The target was a YugN-like family protein from Cohnella.

Target sequence: MLLDNTGLNGMRSDLGHLDESGDKLGFVRWQWEYRRATYDLKLHDRTNGQDYFLRITTRAIEGKLENPDAILEVEAVYIGRATFPHGLDYESPIPQPILNAATQRTQDLKKLLS

Starting minibinder sequence: GLEEIHEELYDKAKEMLGDDGFAEFRDVMGALFNGKDKKESIEWAKEFFKKKLPELMPLFEKFLKEFLKEQ

The two are predicted to dock like this:
Amino acid sequence: MLLDNTGLNGMRSDLGHLDESGDKLGFVRWQWEYRRATYDLKLHDRTNGQDYFLRITTRAIEGKLENPDAILEVEAVYIGRATFPHGLDYESPIPQPILNAATQRTQDLKKLLS
Amino acid sequence: GLEEIHEELYDKAKEMLGDDGFAEFRDVMGALFNGKDKKESIEWAKEFFKKKLPELMPLFEKFLKEFLKEQ
């Protein structure tokens, strides 16, 4: 599920600040690629026993991901159900409590990056 | 270089796929770099391109050949 109204798309931060801000909110930087990184937050639904990930995708627009001074830009925000062994299920419905928690965490991150 | 081929794959996939397809593409590419099982990740990627992006299979195979040489 694409979350295109969070206000995060297009926001920029250096890697060091983005890592610190994400960590404060429970995000883990995942899927290291050349210029692309994701920040994943695991959300567990106790009612259905399923795990969901709030995934914030970024791209380095200046510098390299080894350098905390690199400038990253948020490209997209997704939420999906964790699937074994790979990836996320973006098609299954997201429980409202999970969607509410994800929405709050995106707004919290937006405040920290502002 | 390998990074340029990677970026070309991303640009073309974004153009050719809808939002959910491109999200799956990102997961597929991420698994090649970070997956616990490289063989399984490669098999998933080949099936994904065959099914969803057959026009990009030559470019993906070029990328994969060079990527595996660096592993």

All structures and binding effects described here were computed rather than measured.

The first design made the changes M29R/F33M in the binder's second helix. M29 had only grazed target E33, while F33 had rested against target E33 and Y34. The pair was expected to hurt binding, so the starting sequence remained the baseline. No reliable bound arrangement emerged. Losing an aromatic face or adding a long, charged side chain could each have been responsible.

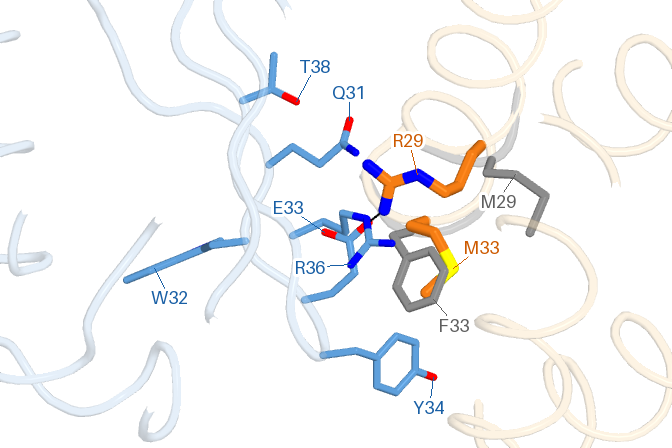
M29R/F33M near target W32, E33 and Y34, with old side chains in gray, new ones in orange and target residues in blue. Throughout, dashed lines are the polar contacts of just the one model drawn; a bond that most other predictions lack is treated as absent in the text.

L2M replaced a leucine at the start of the binder's first helix that lay against target Y34. Predicted binding was essentially unchanged, and the change was not kept. Methionine met the same tyrosine, suggesting that either flexible or branched hydrophobic chains could supply this contact.

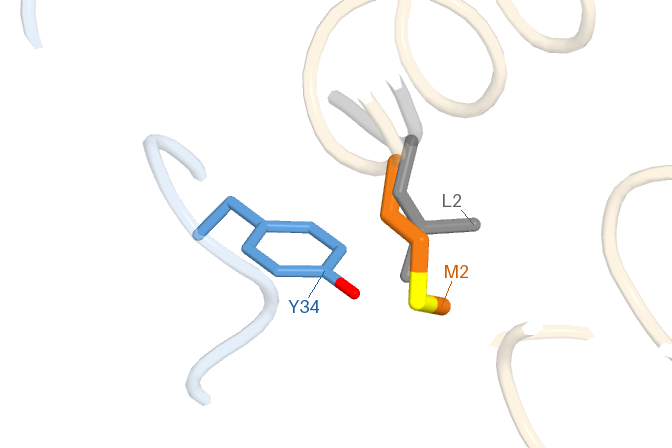
L2M beside target Y34.

In the second helix, R26K exchanged an arginine that had leaned on target T57 and Y78 and formed a salt bridge with target E75. Neither a gain nor a loss was predicted, and arginine stayed. Lysine gave up the salt bridge but kept the packing and hydrogen-bonded to both T57 and Y78, while binder Y10 switched its hydrogen bond from target E33 to E75. One set of polar contacts appeared to compensate for another.

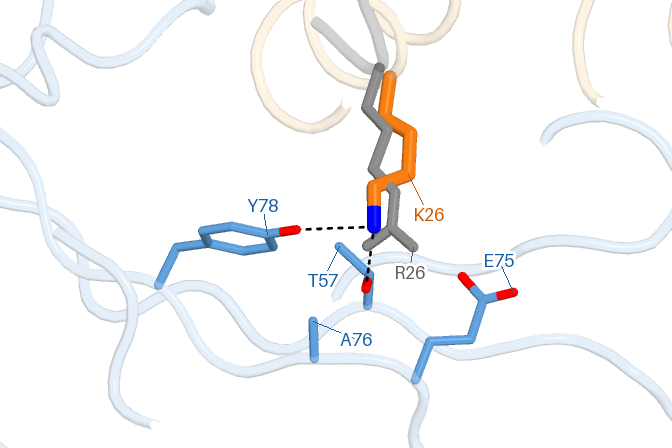
R26K among target T57, E75 and Y78.

E3Q/F33D altered both helices. Binder E3 had lain along target Y34 and R35, and binder F33 against target E33 and Y34. The result was a predicted loss, with no dependable model of the complex. Aspartate would have put a negative charge near the target's glutamate while removing a ring from its tyrosine, a plausible penalty, although E3Q might also have contributed.

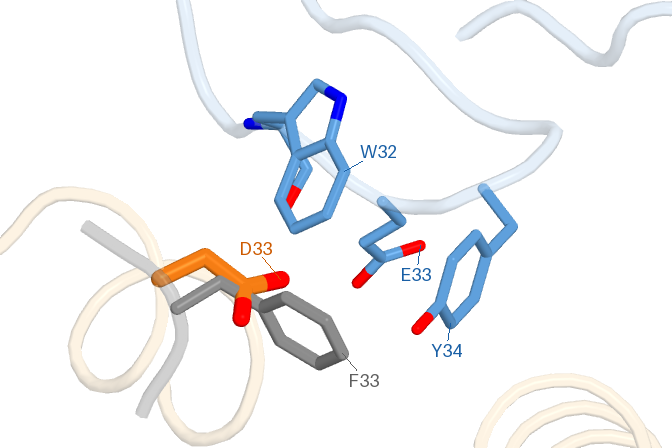
F33D with target W32, E33 and Y34.

D27I changed a well-connected residue of the second helix. The aspartate had formed a salt bridge with target R55, hydrogen-bonded to target Y90 and the backbone of L88, and fitted against target G87 and Y90. Isoleucine was expected to hurt, and the binder could not be placed with confidence. A hydrocarbon side chain can neither pair with arginine nor accept hydrogen bonds, which probably left these polar partners unsatisfied.

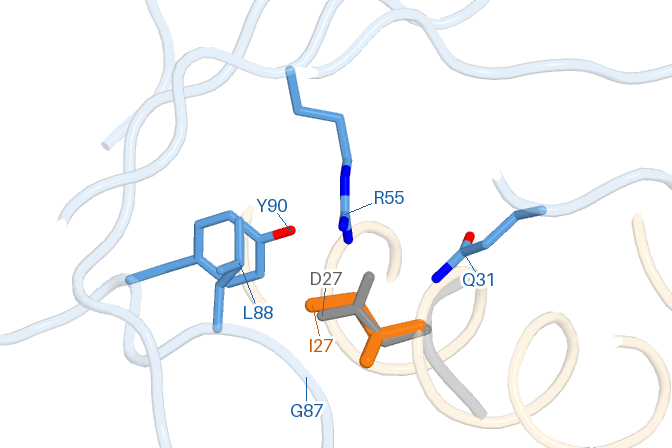
D27I overlaid on the baseline pose, near target R55, L88 and Y90.

D27L put leucine in place of the same aspartate, the partner of target R55, L88 and Y90. This too gave a predicted loss and no trustworthy pose. The agreement between two differently branched side chains pointed to the missing carboxylate as the likely cause.

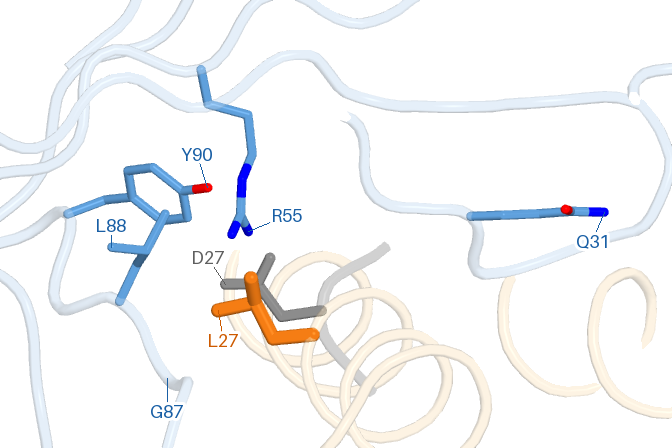
D27L near target R55, G87, L88 and Y90.

L2Y/Y10Q lay entirely in the first helix, where binder L2 had touched target Y34, and Y10 had hydrogen-bonded to target E33 while resting on target R36. The changes were expected to hurt, and their contacts could not be established. Glutamine may have lacked the reach and flat surface of tyrosine, or a ring at position 2 may have been too bulky. The design did not separate these possibilities.

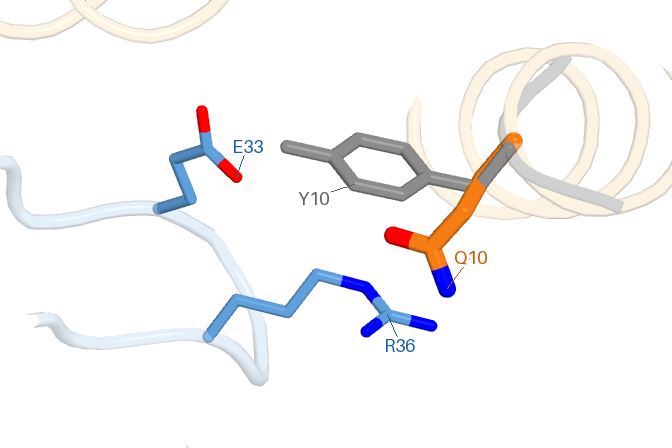
Y10Q overlaid on the baseline pose, beside target E33 and R36.

H6K replaced a first-helix histidine nestled against target E33 and Y34. A predicted loss followed, without a well-defined complex. Although lysine could in principle have paired with the glutamate, the site may have suited a compact ring better, and nearby target R36 could have opposed a positive charge.

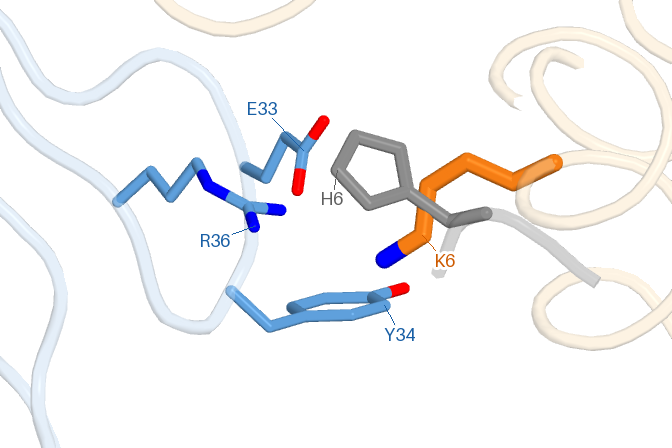
H6K with target E33, Y34 and R36.

E3Y/E7L exchanged two glutamates of the first helix: E3, which had contacted target Y34 and R35, and E7, which had made a salt bridge with target R36. This design was expected to hurt binding. No convincing pose was found, but removing two acids beside a pair of target arginines plausibly cost electrostatic attraction. Neither change could be blamed individually.

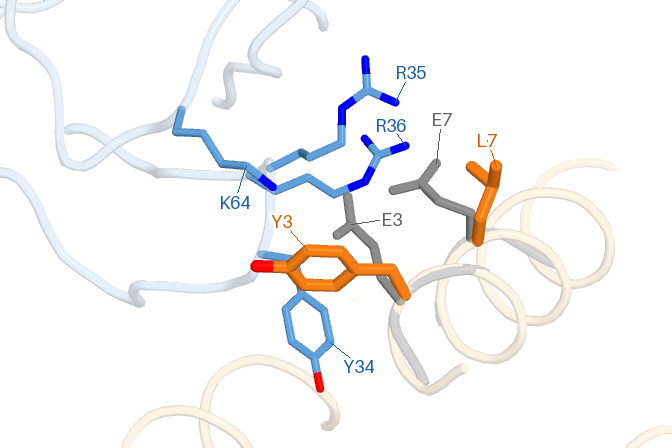
E3Y/E7L overlaid on the baseline pose, near target Y34, R35, R36 and K64.

N34L changed a second-helix asparagine that had sat against target Q31 and W32 and hydrogen-bonded to the W32 backbone. The predicted gain was large, and this design became the baseline. Leucine settled against target W30 and H86 instead. Elsewhere, binder E7 gained a salt bridge with target R59, binder D19 reached target L2, and binder D27 hydrogen-bonded to target Y78. Covering aromatic surface with a nonpolar side chain, together with these adjustments, apparently outweighed the lost backbone hydrogen bond.

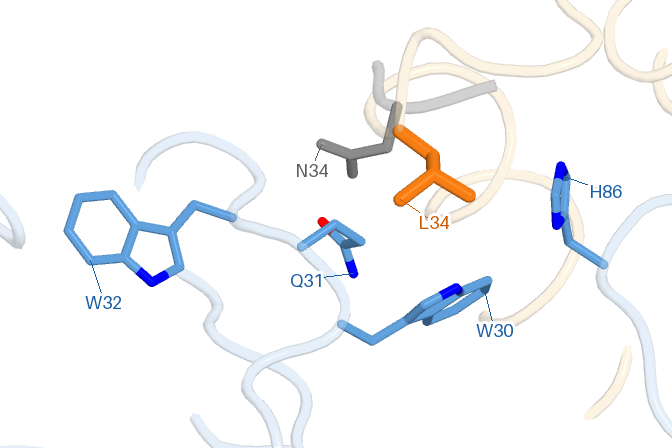
N34L among target W30, Q31, W32 and H86.

On this baseline, F33Y added a hydroxyl to the binder ring that rested on target E33 and Y34. It was expected to make little difference and was set aside. The pose shifted, bringing the tyrosine against target W32. Binder Y10 gained a hydrogen bond to that tryptophan, and binder F22 met target R36. However, binder E7 lost its salt bridges, binder H6 lost a hydrogen bond to target E33, and binder K14 approached the like-charged target R36. These effects seemed to cancel.

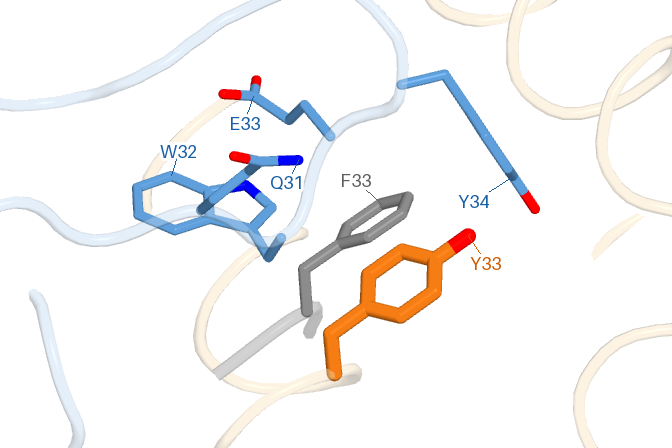
F33Y near target W32, E33 and Y34.

H6F/G30M altered two binder residues that hydrogen-bonded to target E33: H6, which also lay against E33 and Y34, and second-helix G30, which bonded through its backbone. The predicted loss was large, and no credible complex emerged. Phenylalanine could not reproduce histidine's hydrogen bond, and methionine may have crowded a close approach that glycine allowed. Either could have disturbed the fit around the target glutamate.

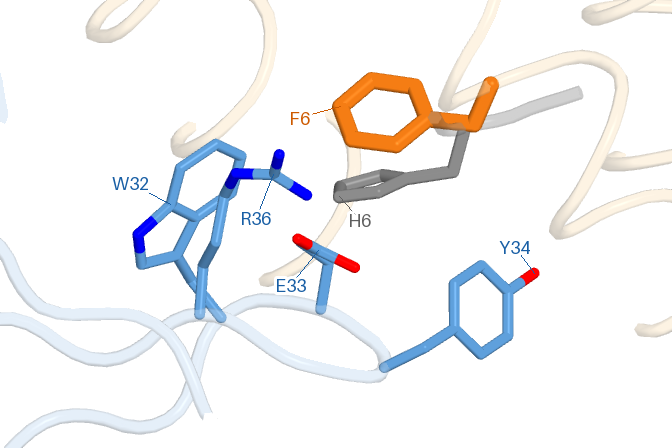
H6F near target E33, Y34 and R36.

A23S/L34Q made two second-helix positions polar. A23 had fitted against target Y78 and Y90, and L34 against target W30 and H86. The combination was expected to hurt. Serine retained both tyrosine contacts, whereas glutamine touched target W30 and Q31 but not H86, which also lost its contact with binder D37. This was consistent with a preference for nonpolar character at position 34, though placing a hydroxyl against the tyrosines could also have carried a cost.

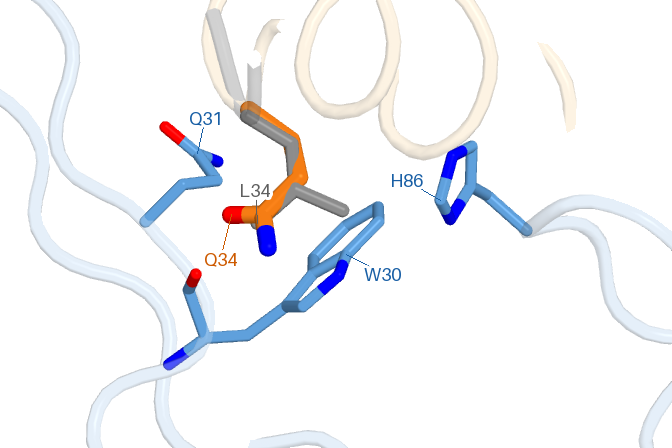
L34Q with target W30, Q31 and H86.

In D27Q/F33Y, the binder's aspartate had paired with target R55 and hydrogen-bonded to target Y78 and Y90, while its phenylalanine had contacted target E33 and Y34. A large predicted loss resulted, leaving the binding mode unresolved. Because F33Y alone had been neutral on this baseline, D27Q was the probable cause. Glutamine is polar but longer and uncharged, so hydrogen-bonding ability alone seemed insufficient here.

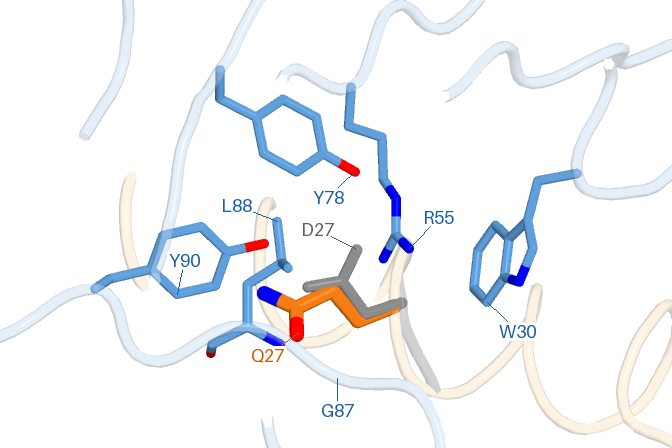
D27Q overlaid on the baseline pose, near target R55, Y78 and Y90.

Y10F/E24I replaced the binder tyrosine that bonded to target E33 and lay on R36, along with a second-helix glutamate that only brushed target Y90. It was expected to hurt considerably. Phenylalanine stayed on R36 and isoleucine packed against Y90, but target E33 lost its hydrogen bonds to binder positions 6, 10 and 30, and binder E7 lost its bridge to target R36. New contacts, including a salt bridge from binder E3 to target K64, did not compensate. Removal of the tyrosine hydroxyl offered a likely explanation, though it was never tested alone.

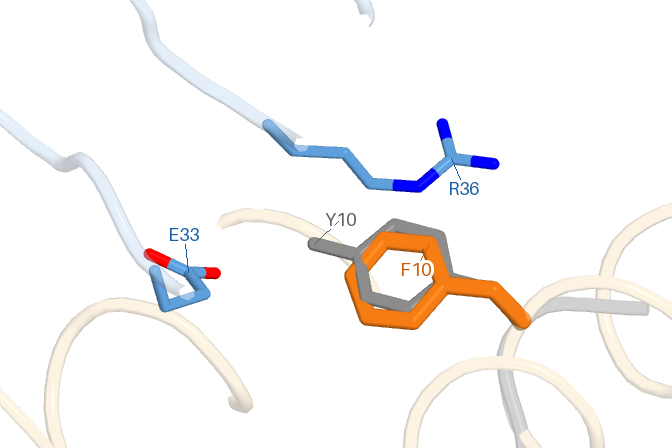
Y10F beside target E33 and R36.

D20N neutralized an aspartate early in the binder's second helix. It had no persistent target contact in the baseline, although in the starting design it had sat near the like-charged target E91. The change was expected to help and joined N34L in the baseline. Asparagine lay against target Y90 and hydrogen-bonded to E91, probably because an amide can donate a hydrogen bond where a carboxylate would be repelled. The pose also moved: binder K14 paired with target E75 while nearing R36, binder E7 traded its salt bridges for contact with target R35, and binder H6 lost its hydrogen bond to target E33. The benefit therefore may not have been purely local.

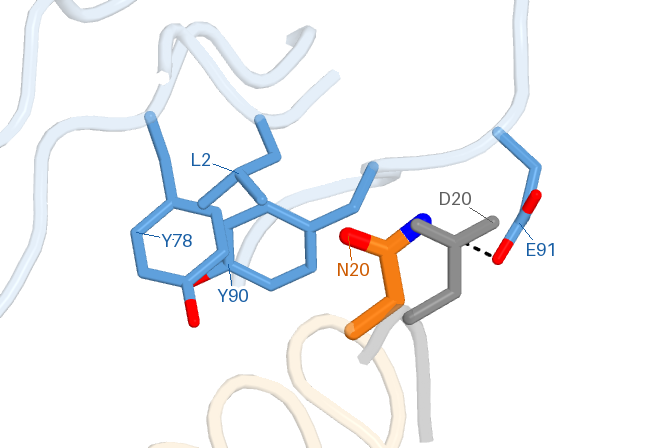
D20N with target L2, Y78, Y90 and E91.

L2M/F33Y combined two earlier changes in this new setting, where binder L2 only skimmed target Y34 and binder F33 scarcely reached target W32. The outcome was a predicted gain, and both were kept. Methionine remained marginal, tyrosine made fuller contact with W32, and binder D19 ceased packing against target Y78. The shifted pose may have let the tyrosine contribute more, but neither change was tried separately on this baseline.

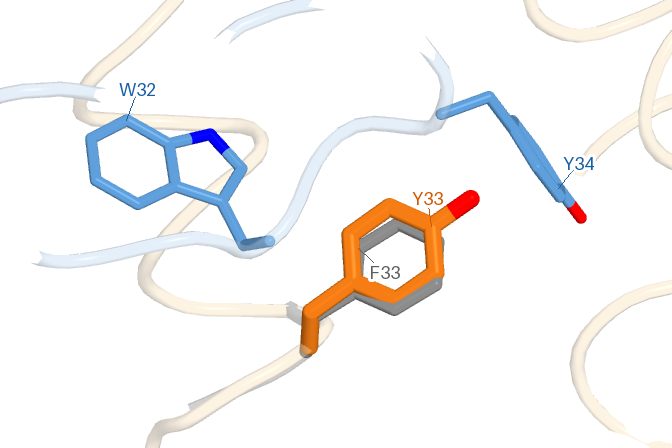
F33Y beside target W32 and Y34.

The best design thus carried L2M/D20N/F33Y/N34L, a large predicted gain over the start, and its interface was modelled with confidence.

Final sequence: GMEEIHEELYDKAKEMLGDNGFAEFRDVMGALYLGKDKKESIEWAKEFFKKKLPELMPLFEKFLKEFLKEQ

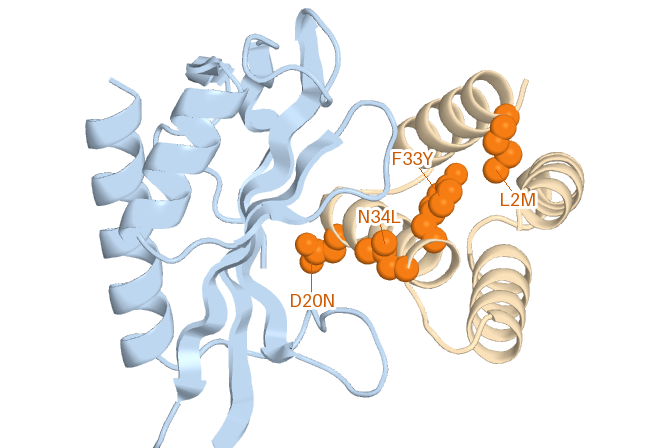
The whole final complex, with the target in pale blue, the binder in pale orange and side chains that differ from the start as orange spheres.

Overall, the predictions favored a binder with two polar anchors. One was aspartate at position 27, facing target R55, Y90 and the L88 backbone. The other surrounded target E33, where the favored designs kept Y10, H6 and a glycine at position 30, although only position 6 was tested alone. Position 26 accepted arginine or lysine in the starting pose, and arginine paired with target E33 in the final one.

Around these anchors, the predictions favored leucine at position 34 against the target's aromatic patch (W30 and H86 at first, W32 in the final pose) and a neutral amide at position 20 beside target E91. With less direct support, they favored an aromatic ring at 33, alanine at 23 against target Y78 and Y90, and glutamates at 3 and 7 near the target's arginines. They disfavored uncharged replacements for D27, lysine at 6, and combinations that stripped hydrogen bonds from target E33 or placed an acid beside it.